Engineer: The target is RNA 2',3'-cyclic phosphodiesterase from Bacillaceae.

Target sequence: MTKTHFFYALTLPDETKGFLKQTSERIKSEFAFKKWLHQDDYHITLAFLGDAPEEMRQKSLEFVNDALTEASRIDLQLDNIGIFGNVETPRILWAGMKPSEQLNNLRKKIYVACEEACFTLDKKPFKPHITLARKFTENAFQLHRMQELADISNRAHRFQGAAVTLYQTHLGQAPSYQPIATFSLKKRV

Starting minibinder sequence: QEFEFEKADDDDSVVFLKANNLSADEKKEVKRQARKVLGVSEDDDASLRIFENDGEASVYLIPDADQ

Structure prediction before any mutation:
């Protein structure tokens, strides 16, 4: 009885993972979070499936494959640092990106494919982000200072989203996420 | 009613419990107790989702559903 879960995500290039690791190290110098993600675990979640029974999971692979047959690579740019949760004690620290309709459309394809495989997904609006850390452990979080320290917008890091991957989580490991299946996106002509 | 949760090592995004066919009221209480075990403050509007699989339930703190 293995406790695990699965999700589809846009895979990040190694250069972008390295950039985010360096950004995280600058933030870590002044801010304490309980868990900092391993750089190999950085990703943009498109659909969270939970424990994903095998038959439903296999159907999602079929439907995702069909939905992505003609899908093109996406140009993205990191833009900011943000948080989810309580403003004094954030639960999630994340890196964001400039708005992208291409990313929104890609997420919609994955979302619909997973619903066709009978998954019930979260109904909240898509807020694309890359989680860097979880659970701020101090008492008074200062977002403005964190944004100054991270300096993401001035660095203007651009990258290409070139693959969608189904990940399996191995709880208690770092890196935690194992690629199960990868769907390469087409180069734009 | 107090539920017994099994927490993943240093992962604060999921807890597990033995459960069979949770009622709507039980699901609300499971979420309330799981928030405490996951360390989610009362002012946090985090989304929790329950997935049931034959005698077990997983309670996830959904990463991309916050705010």

Analyst: All structures and outcomes here are computed, not measured, so real binding may differ.

Engineer: The first mutant has S41P and A65G, both in binder loops. Ser41 grazes target Asn86 and Thr89, and Ala65 grazes target Lys124. What happens?

Analyst: Predicted affinity holds steady, so the starting design stays the running best. Pro41 brushes target Thr89, and Gly65 brushes target Phe84 and Arg91. Such light contacts probably contribute little.

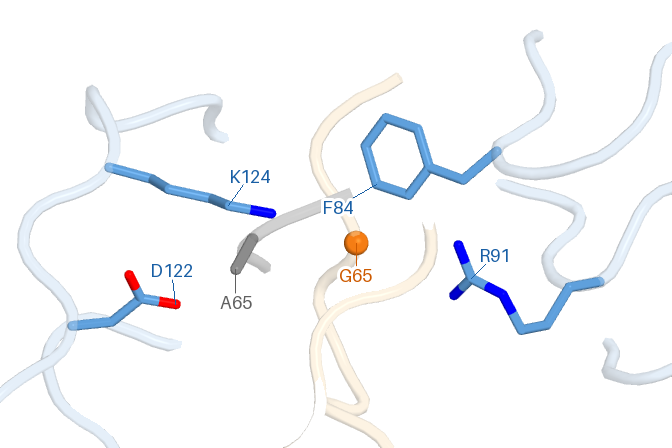
A65G near target Phe84, Arg91 and Lys124, with the old side chain gray, the new one orange and target residues blue. Only one of the repeated predictions is pictured each time, with dashes for its possible hydrogen bonds; the text counts only contacts that most of the models share.

Engineer: What about the loop edits A46F and D66P? Ala46 just reaches target Arg91, while Asp66 skims target Phe84, Arg91 and Lys127.

Analyst: The mutant scores level with the running best and is set aside. The pose shifts, with Phe46 packing against target Phe84, Gly85, Arg91 and Ile92, and Pro66 against target Lys127. Binder Asp44 loses its salt bridge to target Arg91, however, so gains and losses may cancel.

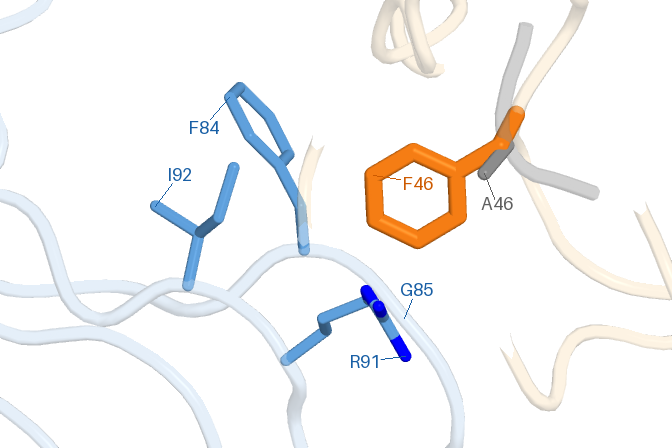
A46F with target Phe84, Gly85, Arg91 and Ile92.

Engineer: Next come D11A and P63N, also in loops. Asp11 rests on target Leu171, and Pro63 lightly touches target Phe84, His129 and Arg134.

Analyst: Predicted binding is about the same, and neither edit is kept. Ala11 still rests on the leucine, which suggests that contact needs no charge. Asn63 settles against target Phe84 and Ile92 without evident benefit.

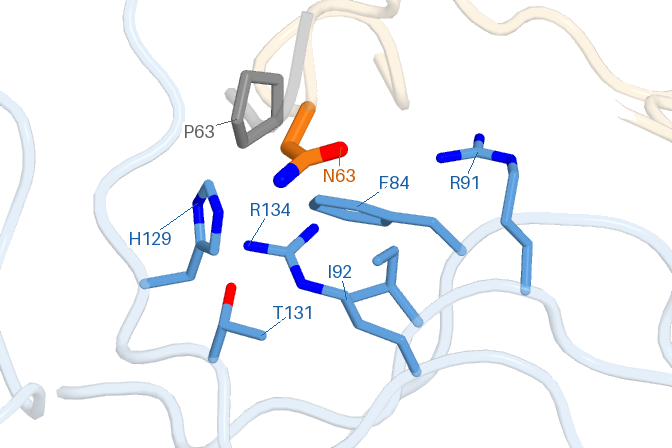
P63N with target Phe84, Ile92, His129 and Arg134.

Engineer: How does E56I fare? Glu56, in the binder's third strand, forms a salt bridge with target Lys3.

Analyst: It is an equally good predicted binder, so the running best stands. Ile56 packs against the lysine, and binder Asp64 gains a hydrogen bond to target His129. The salt bridge seems replaceable here.

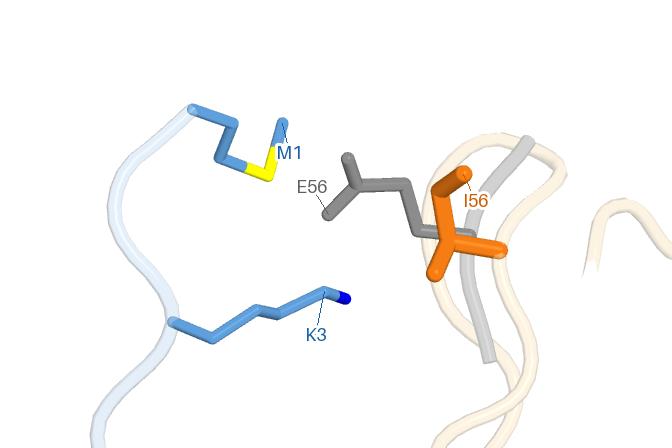
E56I beside target Met1 and Lys3.

Engineer: And V14I? Val14, in the binder's first strand, lies against target Leu171.

Analyst: Predicted affinity hardly moves, and valine stays. Ile14 only grazes the leucine, so its extra carbon apparently finds nothing to fill.

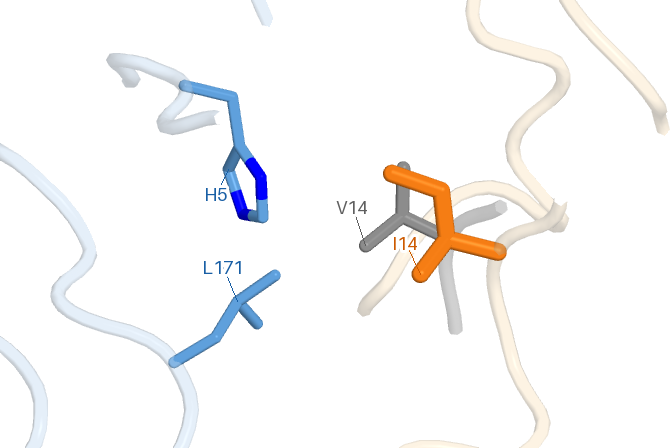
V14I near target His5 and Leu171.

Engineer: Take D9Q with Y60W. Loop residue Asp9 skims target Gly172. Tyr60, in the third strand, packs on target His5 and Phe48 and hydrogen-bonds to the backbone of target Thr4.

Analyst: This mutant is expected to bind about as well, and is not carried forward. Gln9 remains peripheral. Trp60 drops the hydrogen bond but keeps both packing partners, suggesting the aromatic ring matters more than the hydroxyl.

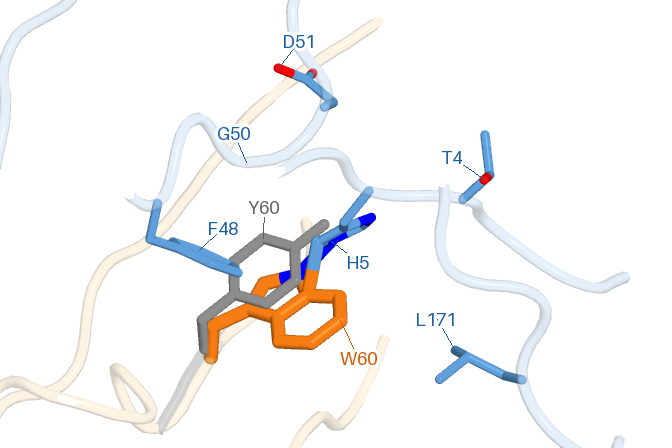
Y60W with target Thr4, His5 and Phe48.

Engineer: What does G39E do? Gly39, in a binder loop, makes only slight contact with target Lys135.

Analyst: Predicted affinity rises, and this becomes the running best. Glu39 forms a salt bridge with that lysine. Placing a negative side chain within reach of a positive one is the likely reason, although binder Leu61 stops packing on target Arg91.

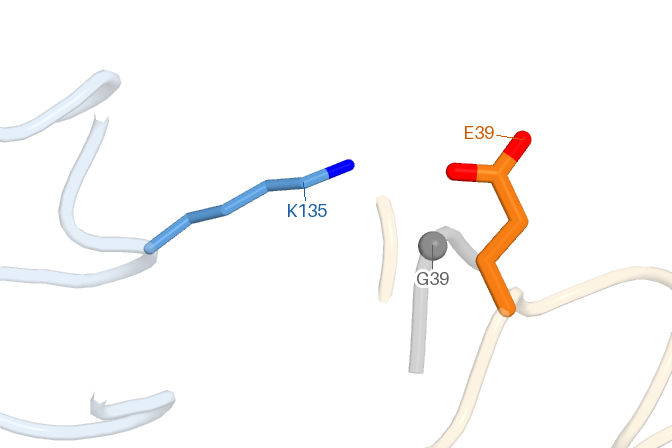
G39E beside target Lys135.

Engineer: On that design, consider P63K, A65L and Q67R in the binder's tail. Pro63 brushes target Ile92 and Arg134, Ala65 brushes target Thr45, Lys127 and His129, and Gln67 brushes target Lys124, Pro125 and Lys127.

Analyst: It is a poorer predicted binder, and all three are dropped. The mutant cannot be placed reliably on the target, so its contacts are unknown. Two added positive charges near the target's lysines and arginine could be repelled, but no edit can be singled out.

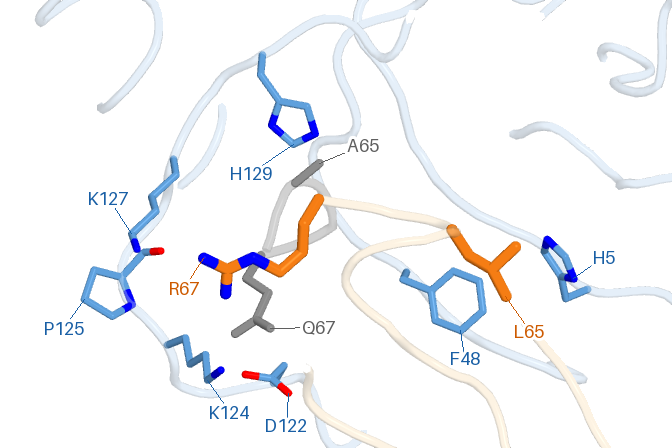
Q67R and A65L, laid onto the earlier design's pose, near target Lys124, Pro125, Lys127 and His129.

Engineer: Now S47N, N53R and P63D. Loop residue Ser47 hydrogen-bonds to target Asp122, Asn53 in the second strand grazes target Asp51, and Pro63 has its light contacts with target Ile92 and Arg134.

Analyst: The mutant is predicted to bind far more tightly and takes over as the running best. The pose shifts, and Asn47 keeps the hydrogen bond. Arg53 forms a salt bridge with target Asp51 and packs on target Pro53. Asp63 bridges to target Arg134, hydrogen-bonds to target Thr131 and, through its backbone, to target His129, and packs on target Ile92. Binder Asp45 also pairs with target Arg91. Matching charges at several sites plausibly explains the gain, though the three edits share the credit.

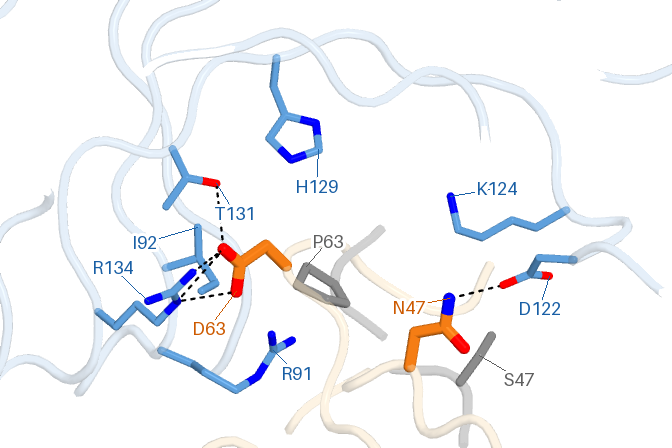
P63D and S47N with target Ile92, Asp122, His129, Thr131 and Arg134.

Engineer: What follows from R53M with D64I? Arg53 holds target Asp51 and Pro53. Loop residue Asp64 bridges to target Lys124, packs on target Phe84 and makes a backbone hydrogen bond with target Arg91, but sits near the like charge of target Asp122.

Analyst: Predicted affinity falls sharply, so both are discarded. Met53 still packs against the same two residues, while Ile64 only skims target Phe84 and Asp122. Both salt bridges vanish, as does the one between binder Asp45 and target Arg91. Those losses probably outweigh any relief from repulsion.

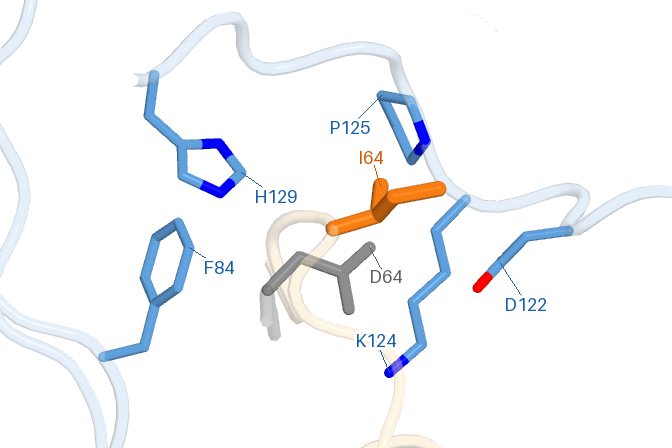
D64I with target Phe84, Asp122 and Lys124.

Engineer: How about S13M and D43T, both in loops? Ser13 has no lasting contact with the target, and Asp43 hydrogen-bonds to target Asn86.

Analyst: This is expected to be a stronger binder, and it is the new running best. Met13 packs against target Arg134, and Thr43 preserves the hydrogen bond. Binder Ser41 now bonds to target Asn86 too, and binder Asp45 to the backbone of target Gly85. Methionine's flexible chain may suit the arginine's hydrocarbon stem, but the extra hydrogen bonds could matter as much.

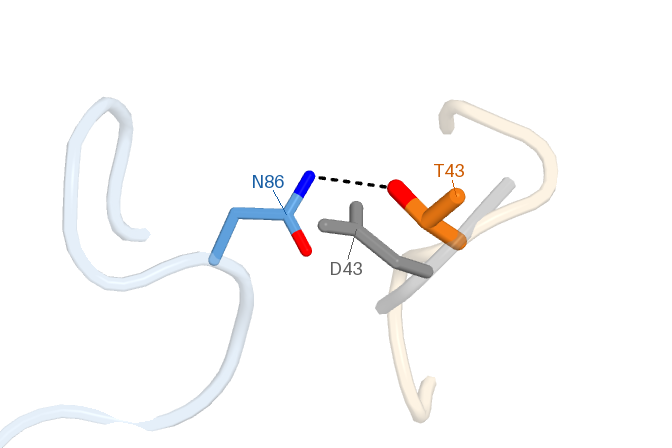
D43T beside target Asn86.

Engineer: Then D64W alone? Asp64 still bridges to target Lys124 and bonds through its backbone to target Arg91, with target Asp122 nearby.

Analyst: It scores far below the running best and is dropped. Trp64 packs on target Phe84, Lys124, Pro125 and His129, but both polar links go, and neighboring binder Asp63 loses contact with target Ile92 and its bond to target His129. Together with the isoleucine mutant, this suggests position 64 favors a small acid over hydrophobic bulk.

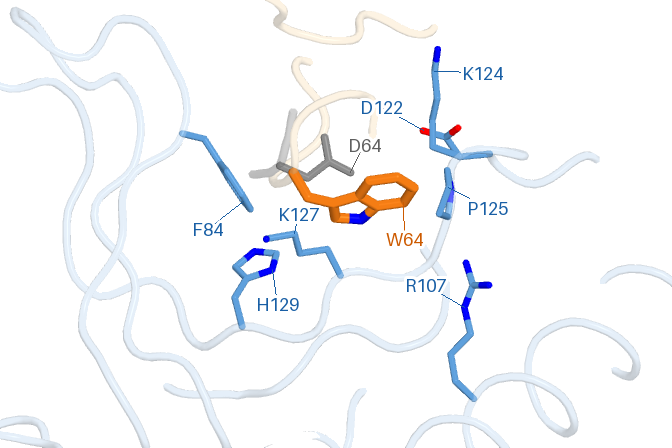
D64W among target Phe84, Lys124, Pro125 and His129.

Engineer: What does V14I do in this background, where Val14 still lies against target Leu171?

Analyst: The mutant scores about even with the running best, which keeps its valine. This time Ile14 packs on the leucine, so either branched side chain seems adequate.

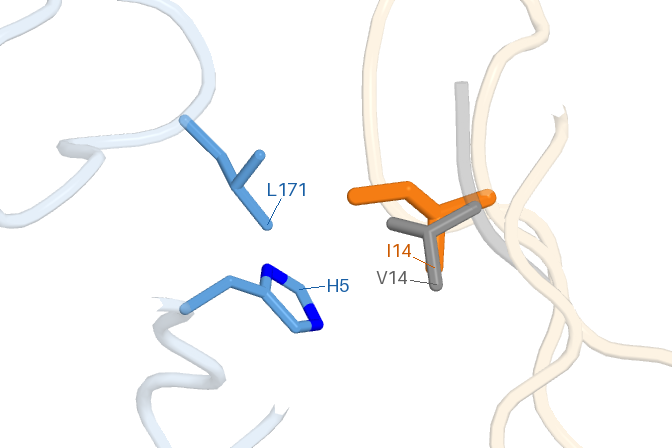
V14I with target His5 and Leu171.

Engineer: Next are D11E, D12E and Y60I. Neither loop aspartate has a persistent target contact now, and Tyr60 packs on target His5 and Phe48.

Analyst: It is a much poorer predicted binder, and none is kept. Glu11 grazes target Leu171, while Glu12 bridges to target Lys34 and packs on target Lys135. Ile60 retains both partners, but binder Asp45 and Asp63 each lose a hydrogen bond. Since tryptophan is tolerated at 60, the missing ring is a suspect, although the contacts do not settle the cause.

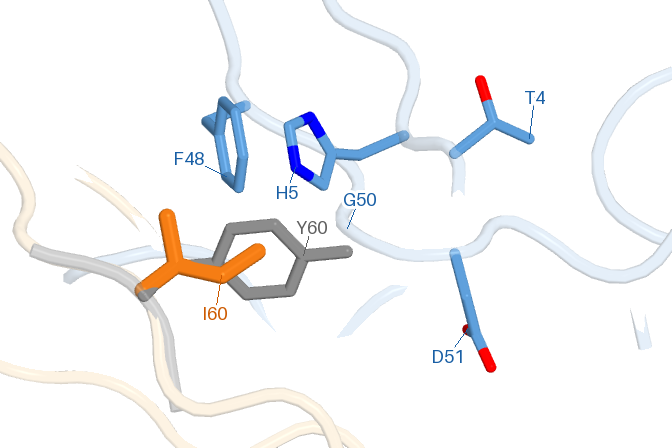
Y60I with target His5 and Phe48.

Engineer: And M13L, E56Y and D63N? Met13 lies on target Arg134, and Glu56 pairs with target Lys3. Asp63 bridges to target Arg134 and contacts target Ile92, His129 and Thr131.

Analyst: The mutant is predicted to bind much more weakly, leaving the running best unchanged. Leu13 keeps its contact, Tyr56 moves onto target Met1, and Asn63 retains only target Ile92. Asparagine resembles aspartate but lacks its charge. As the salt bridge at 56 seems dispensable earlier, position 63 is the likelier cause, though it is not isolated.

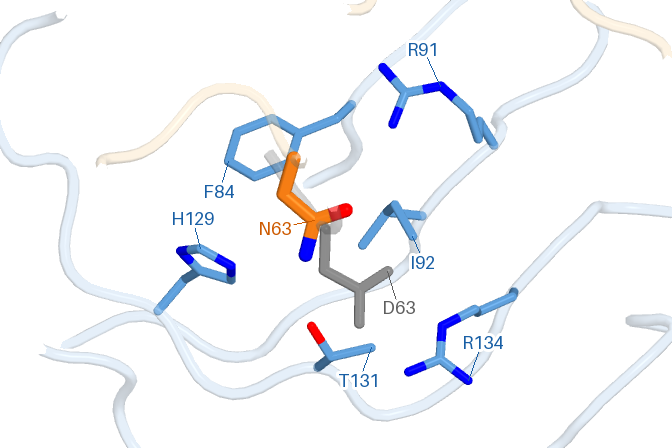
D63N with target Ile92, His129, Thr131 and Arg134.

Engineer: Consider V14P, R49I and E56P, one in each strand. Val14 touches target Leu171, and Glu56 pairs with target Lys3. Arg49 hydrogen-bonds to the backbone of target Thr120 and packs on target Leu121 and Asp122.

Analyst: Predicted affinity falls steeply, and the edits are set aside. The pose shifts, neither proline holds a target contact, and Ile49 keeps only target Asp122. Proline lacks the backbone hydrogen that pairs strands, so the sheet may be strained. Isoleucine also cannot supply arginine's hydrogen bond.

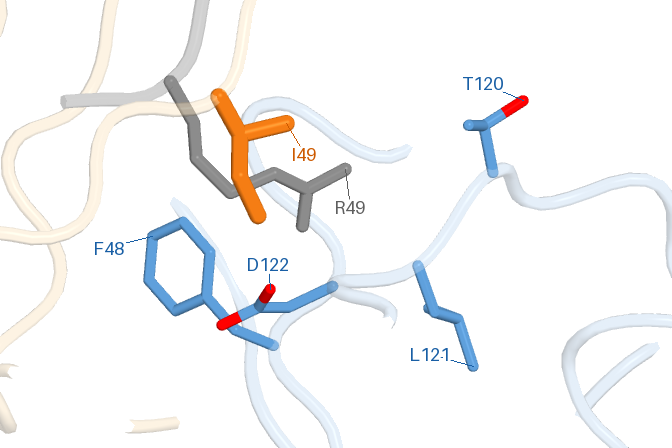
R49I with target Thr120, Leu121 and Asp122.

Engineer: What about V14M with D63P? Val14 rests on target Leu171, and Asp63 has its salt bridge to target Arg134, plus contacts with target Ile92, His129 and Thr131.

Analyst: This is expected to be a far weaker binder, so it is not kept. Met14 maintains the leucine contact, but Pro63 only brushes target Phe84 and His129. Binder Asp45 also loses its links to target Gly85 and Arg91. Removing the acid at 63 again looks the likelier explanation.

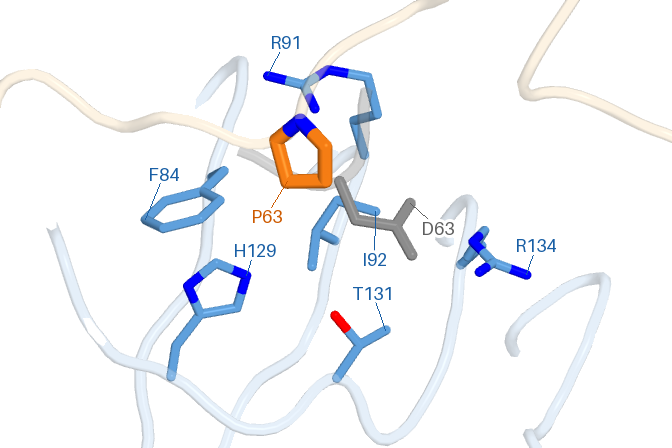
D63P with target Phe84, His129 and Arg134.

Engineer: How do R49Y and R53N fare in the second strand? Arg49 contacts target Thr120, Leu121 and Asp122, while Arg53 bridges to target Asp51 and packs on target Pro53.

Analyst: The mutant scores far below the running best, and both arginines stay. Tyr49 hydrogen-bonds to target Asp122 but gives up the other two partners. Asn53 has no stable contact, and binder Asp63 stops packing on target Arg134. Long, positive side chains probably suit these two acidic spots, though their separate contributions are unknown.

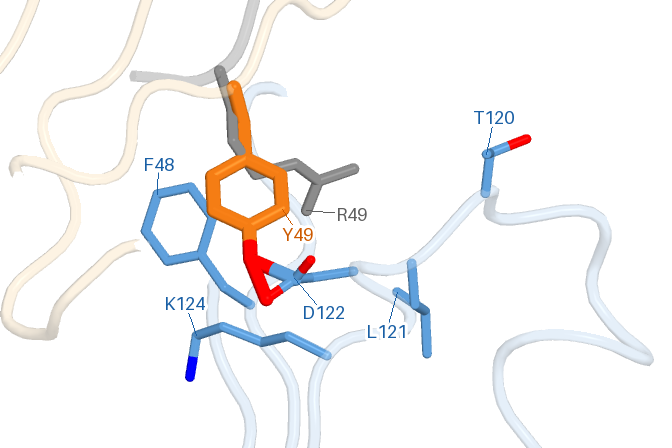
R49Y with target Thr120, Leu121 and Asp122.

Engineer: Which design is best overall?

Analyst: The one carrying S13M, G39E, D43T, S47N, N53R and P63D. It is a far better predicted binder than the start, and its interface is modelled with confidence.

Final sequence: QEFEFEKADDDDMVVFLKANNLSADEKKEVKRQARKVLEVSETDDANLRIFERDGEASVYLIDDADQ

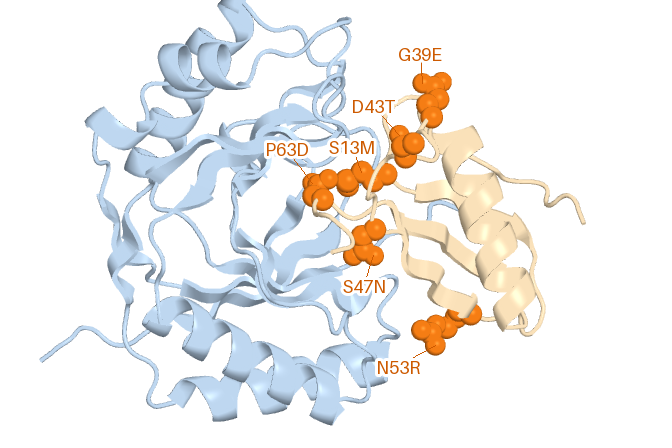
The final complex, with the target pale blue, the binder pale orange and side chains that differ from the start as orange spheres.

Engineer: So what does this target want from a binder?

Analyst: The predictions favor charges matched to each patch. That means aspartate at binder position 63 for target Arg134, at 64 for target Lys124, and at 44 and 45 for target Arg91. Arginines fit at 53, facing target Asp51, and at 49, beside target Thr120 and Asp122, although neither is varied alone. Glutamate at 39 helps when introduced, but its bridge to target Lys135 is not a steady feature of the final complex.

Binder Phe51 and an aromatic residue at 60 cover the surface around target Phe48. Methionine at 13 lies on target Arg134, and valine or isoleucine at 14 meets target Leu171. Small polar residues at 41 and 43 bond to target Asn86, and one at 47 bonds to target Asp122.

The predictions argue most directly against hydrophobic bulk at 64. From mutants with several edits, they also discourage removing the acid at 63 or either arginine, losing the ring at 60, putting prolines in the strands and adding positive charge to the tail.